Step-by-step substitutions in a minibinder for a phage gateway protein

The target is a phage gateway protein from the Azotobacter group, possibly a single domain of it.

Target sequence: MTARELAILLRAQLIAGLARYGDTSTTVAQAYQQGQQGRMDAGLYFFTVTAHRHGWQARRHVYDPDADETVTEESQVIETTFQIFGLGPQAEDITHTAAMVCNSLFFVEGMRAGGAGVQRVGDVRNPIIQNDRGQFEGNPSFDLIVTTRQTRVDRRQAVERVEIRMGRV

Starting binder, 68 residues: DDDYDDFSEEELELLQKLMKRAMAAMAAANARGDEGEDGDDDEDEDREAAYENFRYMMRAIERHLRRR

Predicted starting complex, target first:
Amino acid sequence: MTARELAILLRAQLIAGLARYGDTSTTVAQAYQQGQQGRMDAGLYFFTVTAHRHGWQARRHVYDPDADETVTEESQVIETTFQIFGLGPQAEDITHTAAMVCNSLFFVEGMRAGGAGVQRVGDVRNPIIQNDRGQFEGNPSFDLIVTTRQTRVDRRQAVERVEIRMGRV
Amino acid sequence: DDDYDDFSEEELELLQKLMKRAMAAMAAANARGDEGEDGDDDEDEDREAAYENFRYMMRAIERHLRRR
């Protein structure tokens, strides 16, 4: 599963989850996309904070006698942290609802179906800031940590002249 | 609902592929059958939630693909 596919899945599942809670009007979008200019409208937004690739992965080696090939399957787990935040006059309510959505079985099972494990839903943080007009605004956000798996398949001609070990010997 | 109107056809087709794969995997698991469940209602709640999500997503995706 690619980072683009994961972002698409997350956006779709957030929309579905909000709709299940009776909210079909909140905009859900990935923040900081190419071509974005000016202010963002009110809504729920997310962006990738980190994508962490784990060092060791599962490997499986099998011989395919029909093709006379050794097949190597490698699997790597990727841990992606998103920040999810609300903007606009309803930002705090929208953000808390989104956190409830991310903890729901509906969302967790939908993400799993798409190939993403929900690992952790962080607590909502809401630091209060003063904007350019001297007004106090909330800045509600939480982190969502998900896991995906990337699998690679490599096919190599079987080694004819040496003892069979994994790789070329 | 209509919240998926700004998804591209490619994005909707990707989501449909993911959901169909998940439905097939769940159907295969159910076909194997395991009547000795220990987890009371927890496993049934997970299946119900997954089915509910798949149904919602597939209906929404098909509705939007028909419009395009």

All structures here are computed models, and whether a substitution helped, hurt or made no difference to binding was likewise judged by computation, not measured.

Step 1. The first substitutions were M19F/E52K. In the starting design, the baseline here, binder Met19 on helix 1 rested against target Ala113, while Glu52 on helix 2 formed a salt bridge with target Arg20 and packed against Phe106. The M19F/E52K variant's grip on the target was predicted to be far looser than before, so the baseline stayed. The model gave no reliable placement for the variant, and so no new contacts. Lys52 would put a positive charge near Arg20, a likely source of repulsion, though the share of each substitution is unknown.

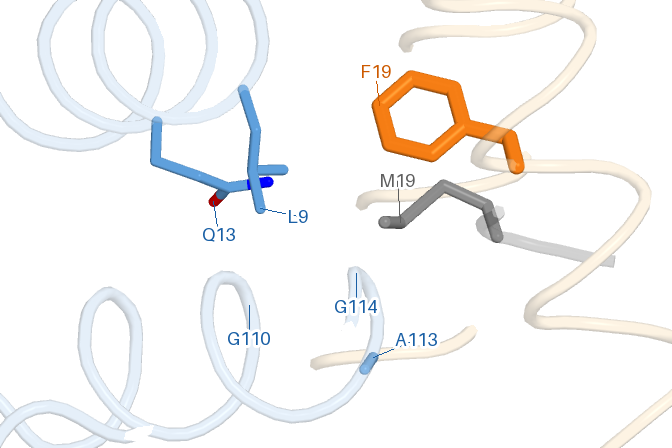
Close-up of M19F, with the old side chain in gray, the new one in orange and target residues Leu9, Gln13, Gly110, Ala113 and Gly114 in blue. These views use one predicted model apiece and draw its polar contacts as dashes; only those that persist from model to model count as bonds in the text.

Step 2. Next came D38K/D46K. Asp38, in the loop between the helices, had no lasting contact with the target; Asp46, on helix 2, sat close to target Glu109, which is also negative. D38K/D46K was predicted to strengthen binding to the target greatly, and it became the new baseline. Lys46 now packed against Glu109, while Lys38 still touched nothing steadily. Swapping like charges for opposite ones probably suited Glu109, but the two changes were not tested apart.

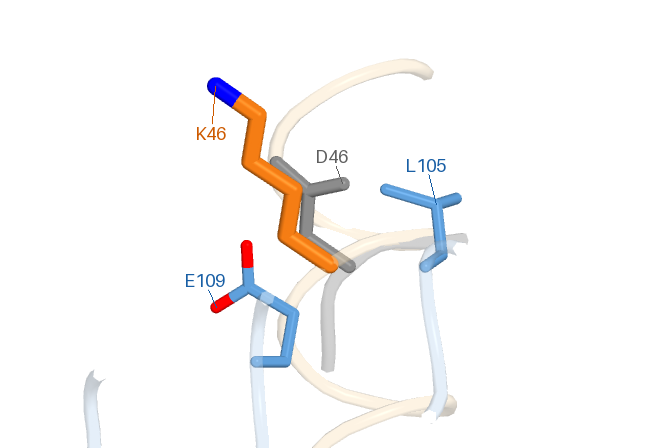
Close-up of D46K beside target residues Leu105 and Glu109.

Step 3. E11P/N53T was made on that baseline. Glu11, on helix 1, packed against target Ile8. Asn53, on helix 2, hydrogen-bonded to Gln13 and, through its side chain, to the backbone of Phe106, and also packed on Phe106 and Gly110. The predicted target affinity of E11P/N53T was far lower than the baseline's, and the baseline was kept. The variant could not be placed with confidence. Threonine lacks asparagine's amide group, which may matter here, but the proline could equally be to blame.

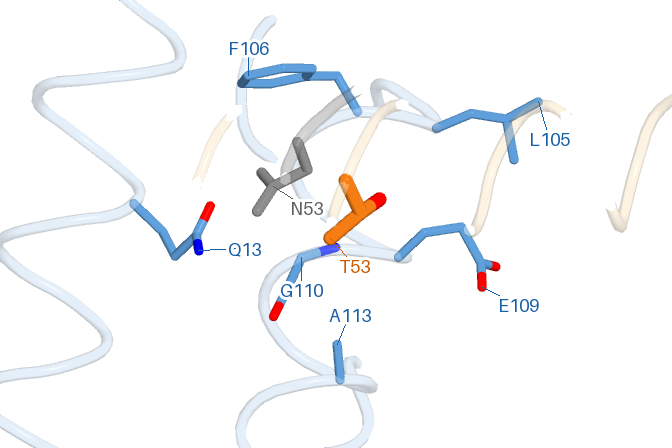
Close-up of N53T, with the variant laid onto the earlier design's pose, near target residues Gln13, Leu105, Phe106, Glu109, Gly110 and Ala113.

Step 4. The substitutions were Y4F/L14I. Tyr4, in the loop leading to helix 1, packed on target Ala12 and Ile15, and its side chain hydrogen-bonded to the backbone of Ala12. Leu14, on helix 1, packed on Glu5. Against the target, the Y4F/L14I form was predicted to perform on a par with the baseline, which was retained. Phe4 kept the packing without the hydrogen bond, and Ile14 touched Ile8 as well as Glu5. The shared aromatic ring may be what counts most at position 4.

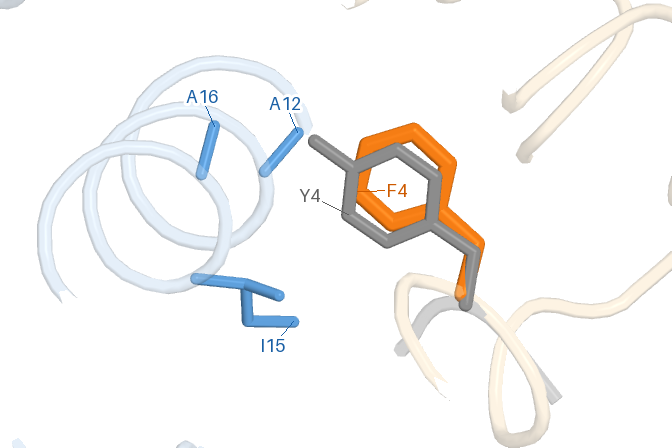
Close-up of Y4F among target residues Ala12, Ile15 and Ala16.

Step 5. Here E11D/N53D was tried, at the positions where Glu11 packed on target Ile8 and Asn53 bonded to Gln13 and the Phe106 backbone while packing on Phe106 and Gly110. A quick pass on E11D/N53D: predicted to hurt binding badly, leaving the baseline in place. Again no trustworthy pose emerged. Asp53 is close to asparagine in size but replaces the neutral amide with a charge, which may not suit this site; the shorter Asp11 may also have contributed.

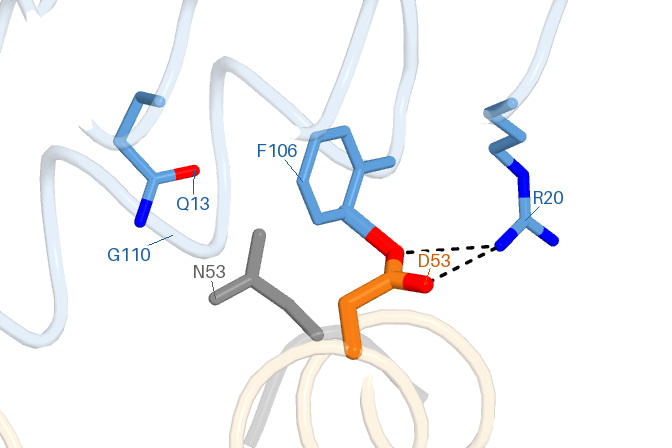
Close-up of N53D near target residues Gln13, Arg20, Phe106 and Gly110.

Step 6. Y4F returned, now as Y4F/D6G. Tyr4 had the contacts described in step 4, and Asp6, in the same loop, made a salt bridge with target Arg11. For the Y4F/D6G variant, binding to the target probably persisted unchanged, according to the prediction, and the baseline stood. Phe4 still packed on Ala12 and Ile15. Gly6 lost the salt bridge, but its backbone hydrogen-bonded to Arg11, and Leu18 newly touched Glu5. That backbone bond may partly have made up for the lost charge pairing.

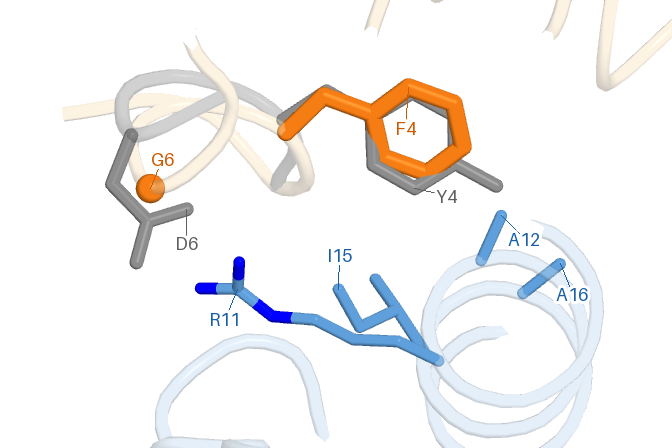
Close-up of Y4F/D6G with target residues Arg11, Ala12, Ile15 and Ala16.

Step 7. The pair was F7D/E11L. Phe7, just before helix 1, packed on target Arg11, Ala12 and Ile15, and Glu11 packed on Ile8. The F7D/E11L variant's hold on the target was predicted to be much looser than before, and the baseline was unchanged. The binder shifted its pose. Asp7 made no steady contact, Tyr4 lost its contacts with Ala12 and Ile15, and Leu11 packed on Ile8 and Arg11. Some new contacts formed elsewhere, including a salt bridge from binder Arg21 to Glu5. Losing a large aromatic side chain from a greasy patch is a likely cause, though not a proven one.

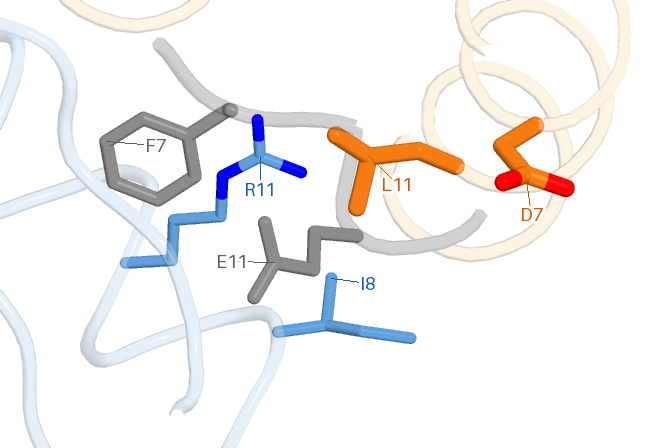
Close-up of F7D/E11L, with the old binder laid onto the new pose, near target residues Ile8 and Arg11.

Step 8. D3E/D6N altered two acidic loop residues. Asp3 made only slight contact with target Ile15, Ala19 and Thr24, and Asp6 held its salt bridge with Arg11. D3E/D6N was predicted to weaken binding to the target, so the baseline remained. Glu3 packed on Ile15, and Asn6 kept only a backbone hydrogen bond to Arg11. Glu11 gained a salt bridge with Arg11, and Glu45 packed on Leu105. These contacts do not clearly explain the drop.

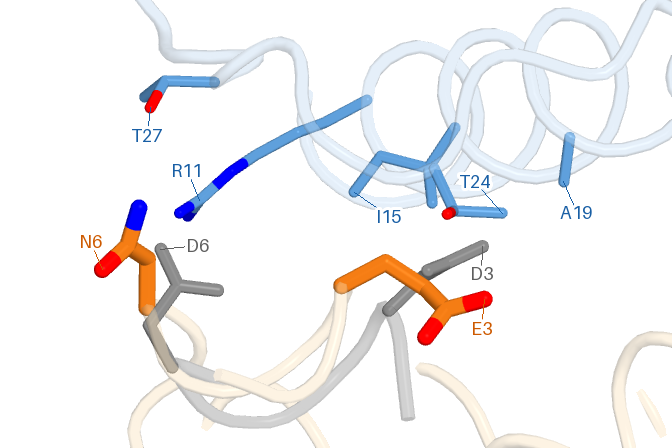
Close-up of D3E/D6N with target residues Arg11, Ile15, Ala19, Thr24 and Thr27.

Step 9. E10D/E11P changed neighbors on helix 1. Glu10 formed a salt bridge with target Arg4, and Glu11 packed on Ile8. The predicted target affinity of E10D/E11P was far lower than the baseline's, and the baseline carried on. No dependable pose was found. Proline tends to disrupt helices, which may be the reason, but the shorter Asp10 could also have reached Arg4 less well.

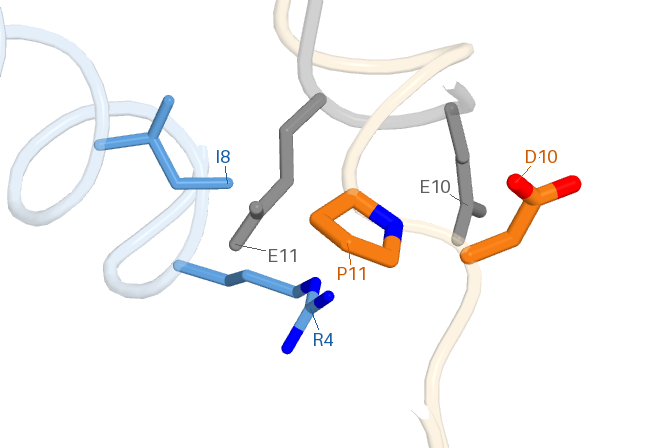
Close-up of E10D/E11P beside target residues Arg4 and Ile8.

Step 10. Y4W/E52M came next. Tyr4 packed on target Ala12 and Ile15 and bonded to the Ala12 backbone; Glu52 paired with Arg20 and packed on Phe106. Against the target, the Y4W/E52M form was predicted to perform better than the baseline, and it took over as the new one. Trp4 kept the packing but not the hydrogen bond, and Met52 kept Phe106 but not the salt bridge. Asp3 gained a salt bridge and a backbone hydrogen bond to Arg11, and packed on Thr27. Larger or greasier side chains may suit these nonpolar neighbors, though the gain cannot be divided between the two.

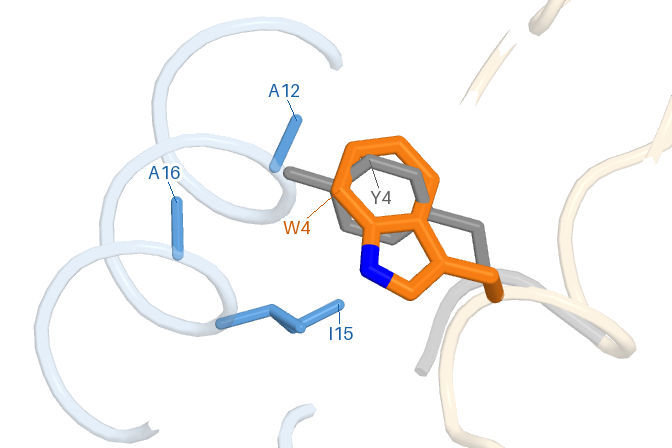
Close-up of Y4W among target residues Ala12, Ile15 and Ala16.

Step 11. On the new baseline, A49V/Y56F was made in helix 2. Ala49 packed on target Leu105 and Glu109, and Tyr56 on Ala16, Ala19 and Phe106. A quick look at A49V/Y56F: predicted to hurt binding, with the baseline kept. Both new side chains touched the same residues as the old ones. Asp3, however, lost its salt bridge with Arg11, its packing on Thr27 and its hydrogen bond to the Val28 backbone. Those losses may outweigh small new contacts from Leu18, Glu45 and Ala50.

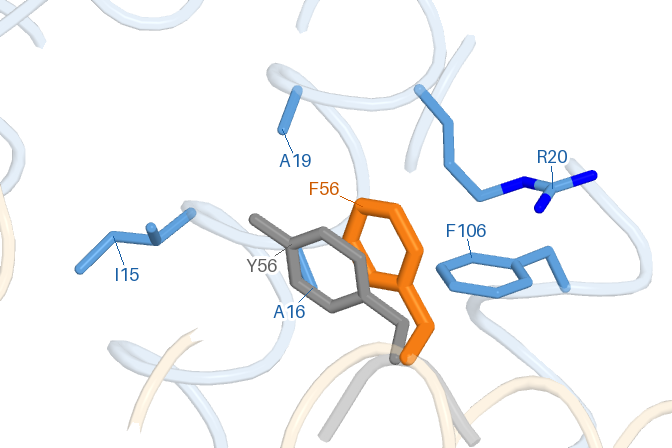
Close-up of Y56F with target residues Ile15, Ala16, Ala19, Arg20 and Phe106.

Step 12. W4Y/Y56F restored the original residue at position 4. Trp4 packed on target Ala12 and Ile15, and Tyr56 on Ala16, Ala19 and Phe106. For the W4Y/Y56F variant, binding to the target probably deteriorated, by the model's estimate, and the baseline held. Tyr4 regained its hydrogen bond to the Ala12 backbone, and Phe56 kept its neighbors. Asp3 lost both its links to Arg11 and its contact with Thr27, which may explain the decline.

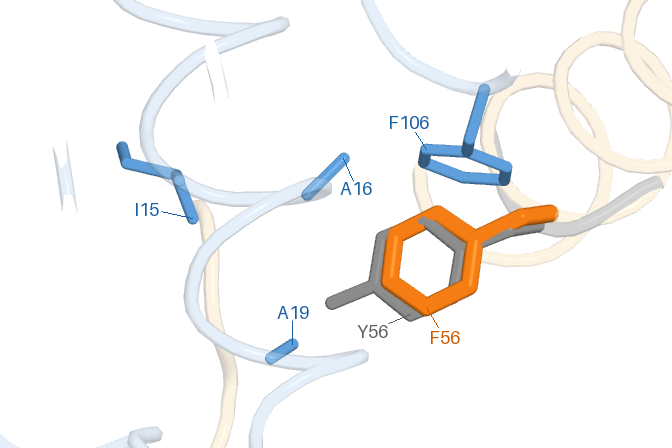
Close-up of Y56F with target residues Ile15, Ala16, Ala19 and Phe106.

Step 13. R21H/A49P was next. Arg21, on helix 1, had no steady target contact; Ala49 packed on target Leu105 and Glu109. The R21H/A49P variant's grip on the target was predicted to be no tighter or looser than before, and the baseline was not replaced. His21 stayed clear of the target, and Pro49 kept only Leu105. Lys46 lost Glu109 and Tyr56 lost Phe106, while Ala50 picked up Glu109 and Leu18 picked up Gly114. The gains may roughly offset the losses.

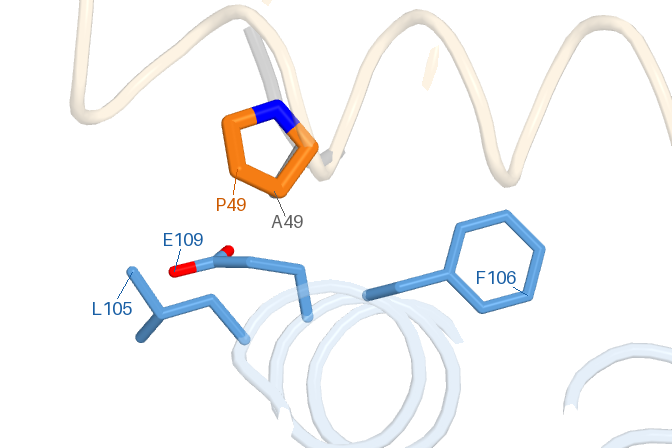
Close-up of A49P near target residues Leu105, Phe106 and Glu109.

Step 14. E11V/L14A altered helix 1, where Glu11 packed on target Ile8 and Leu14 on Glu5 and Ile8. E11V/L14A was predicted to weaken binding to the target severely, and the baseline stayed. The variant had no reliable pose. Alanine is much smaller than leucine and probably fills this contact poorly, but Val11 may share the blame.

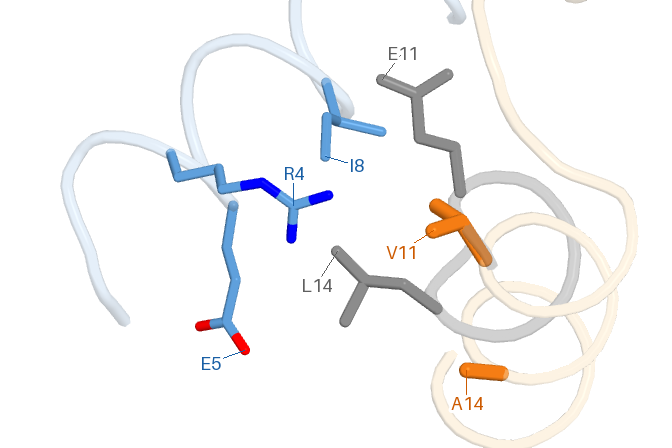
Close-up of E11V/L14A, with the variant laid onto the earlier design's pose, near target residues Arg4, Glu5 and Ile8.

Step 15. The substitutions were D3W/K46E. Asp3 was bound to target Arg11 by a salt bridge and a backbone hydrogen bond, bonded to the Val28 backbone through its side chain, and packed on Ile15 and Thr27. Lys46 packed on Glu109. The predicted target affinity of D3W/K46E was far lower than the baseline's, so the baseline remained. Trp3 touched only Ile15 and Thr24, and Glu46 packed on Leu105. Trp4, Ala49 and Met52 each lost a contact, while Met57 gained Ala12. Both substitutions gave up a charge that suited its surroundings, a likely reason for the fall.

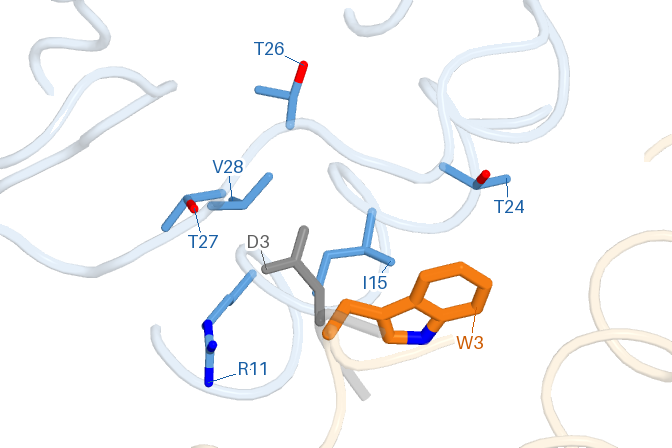
Close-up of D3W with target residues Arg11, Ile15, Thr24, Thr26, Thr27 and Val28.

Step 16. L15A/Y56F was made on the same baseline. Leu15, on helix 1, packed on target Ile8, Leu9 and Ala12; Tyr56 packed on Ala16, Ala19 and Phe106. Against the target, the L15A/Y56F form was predicted to perform far worse than the baseline, which was left as it was. Ala15 made only a faint contact with Ile8, while Phe56 kept its neighbors. Leu14 also lost Ile8, and Met52 lost Phe106. The loss of greasy bulk at position 15 is the likelier cause.

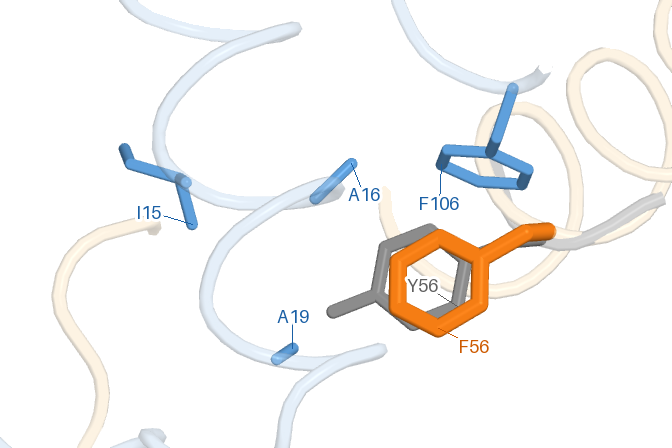
Close-up of Y56F with target residues Ile15, Ala16, Ala19 and Phe106.

The overall best was therefore the baseline set at step 10, carrying Y4W, D38K, D46K and E52M, with predicted binding far better than the starting design's.

Final binder: DDDWDDFSEEELELLQKLMKRAMAAMAAANARGDEGEKGDDDEDEKREAAYMNFRYMMRAIERHLRRR

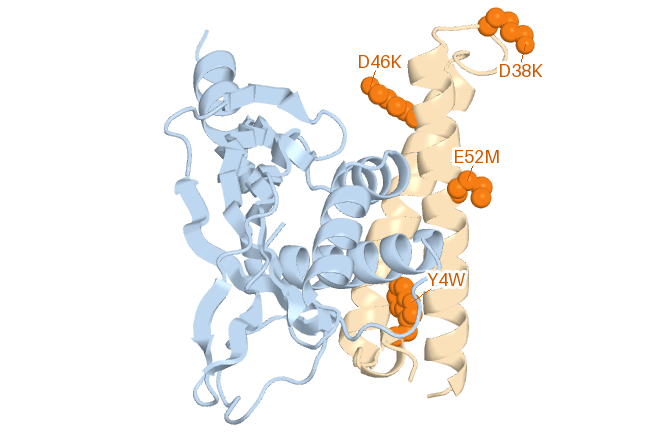
The whole final complex, with the target in pale blue, the binder in pale orange and the side chains that differ from the start as orange spheres.

What this target wants from a binder, as the predictions favor it, is a greasy core with well-placed charges around it. Against target Ile8, Leu9, Ala12 and Ile15, they favor an aromatic residue at binder position 4, Phe at 7 and Leu at 15. Position 14 seems to accept Leu or Ile, while Ala there fell badly alongside a change at 11. At position 46, Lys beside target Glu109 looks better than an acid. At position 52, Met against Phe106 appeared in a better design, and Lys near Arg20 in a much worse one. Asp3 seems valuable when it reaches Arg11; Asp6 looks less critical, since Gly was tolerated.

Asn53 is best kept, as both replacements came with steep predicted losses, though always beside a change at position 11. Glu11 is also best left alone: every change there accompanied a steep loss, but never by itself. The same caution covers Glu10, changed once, and Tyr56, whose change to Phe always coincided with a decline. The things to avoid are acids facing Glu109, small or charged residues in the greasy core, and proline early in helix 1.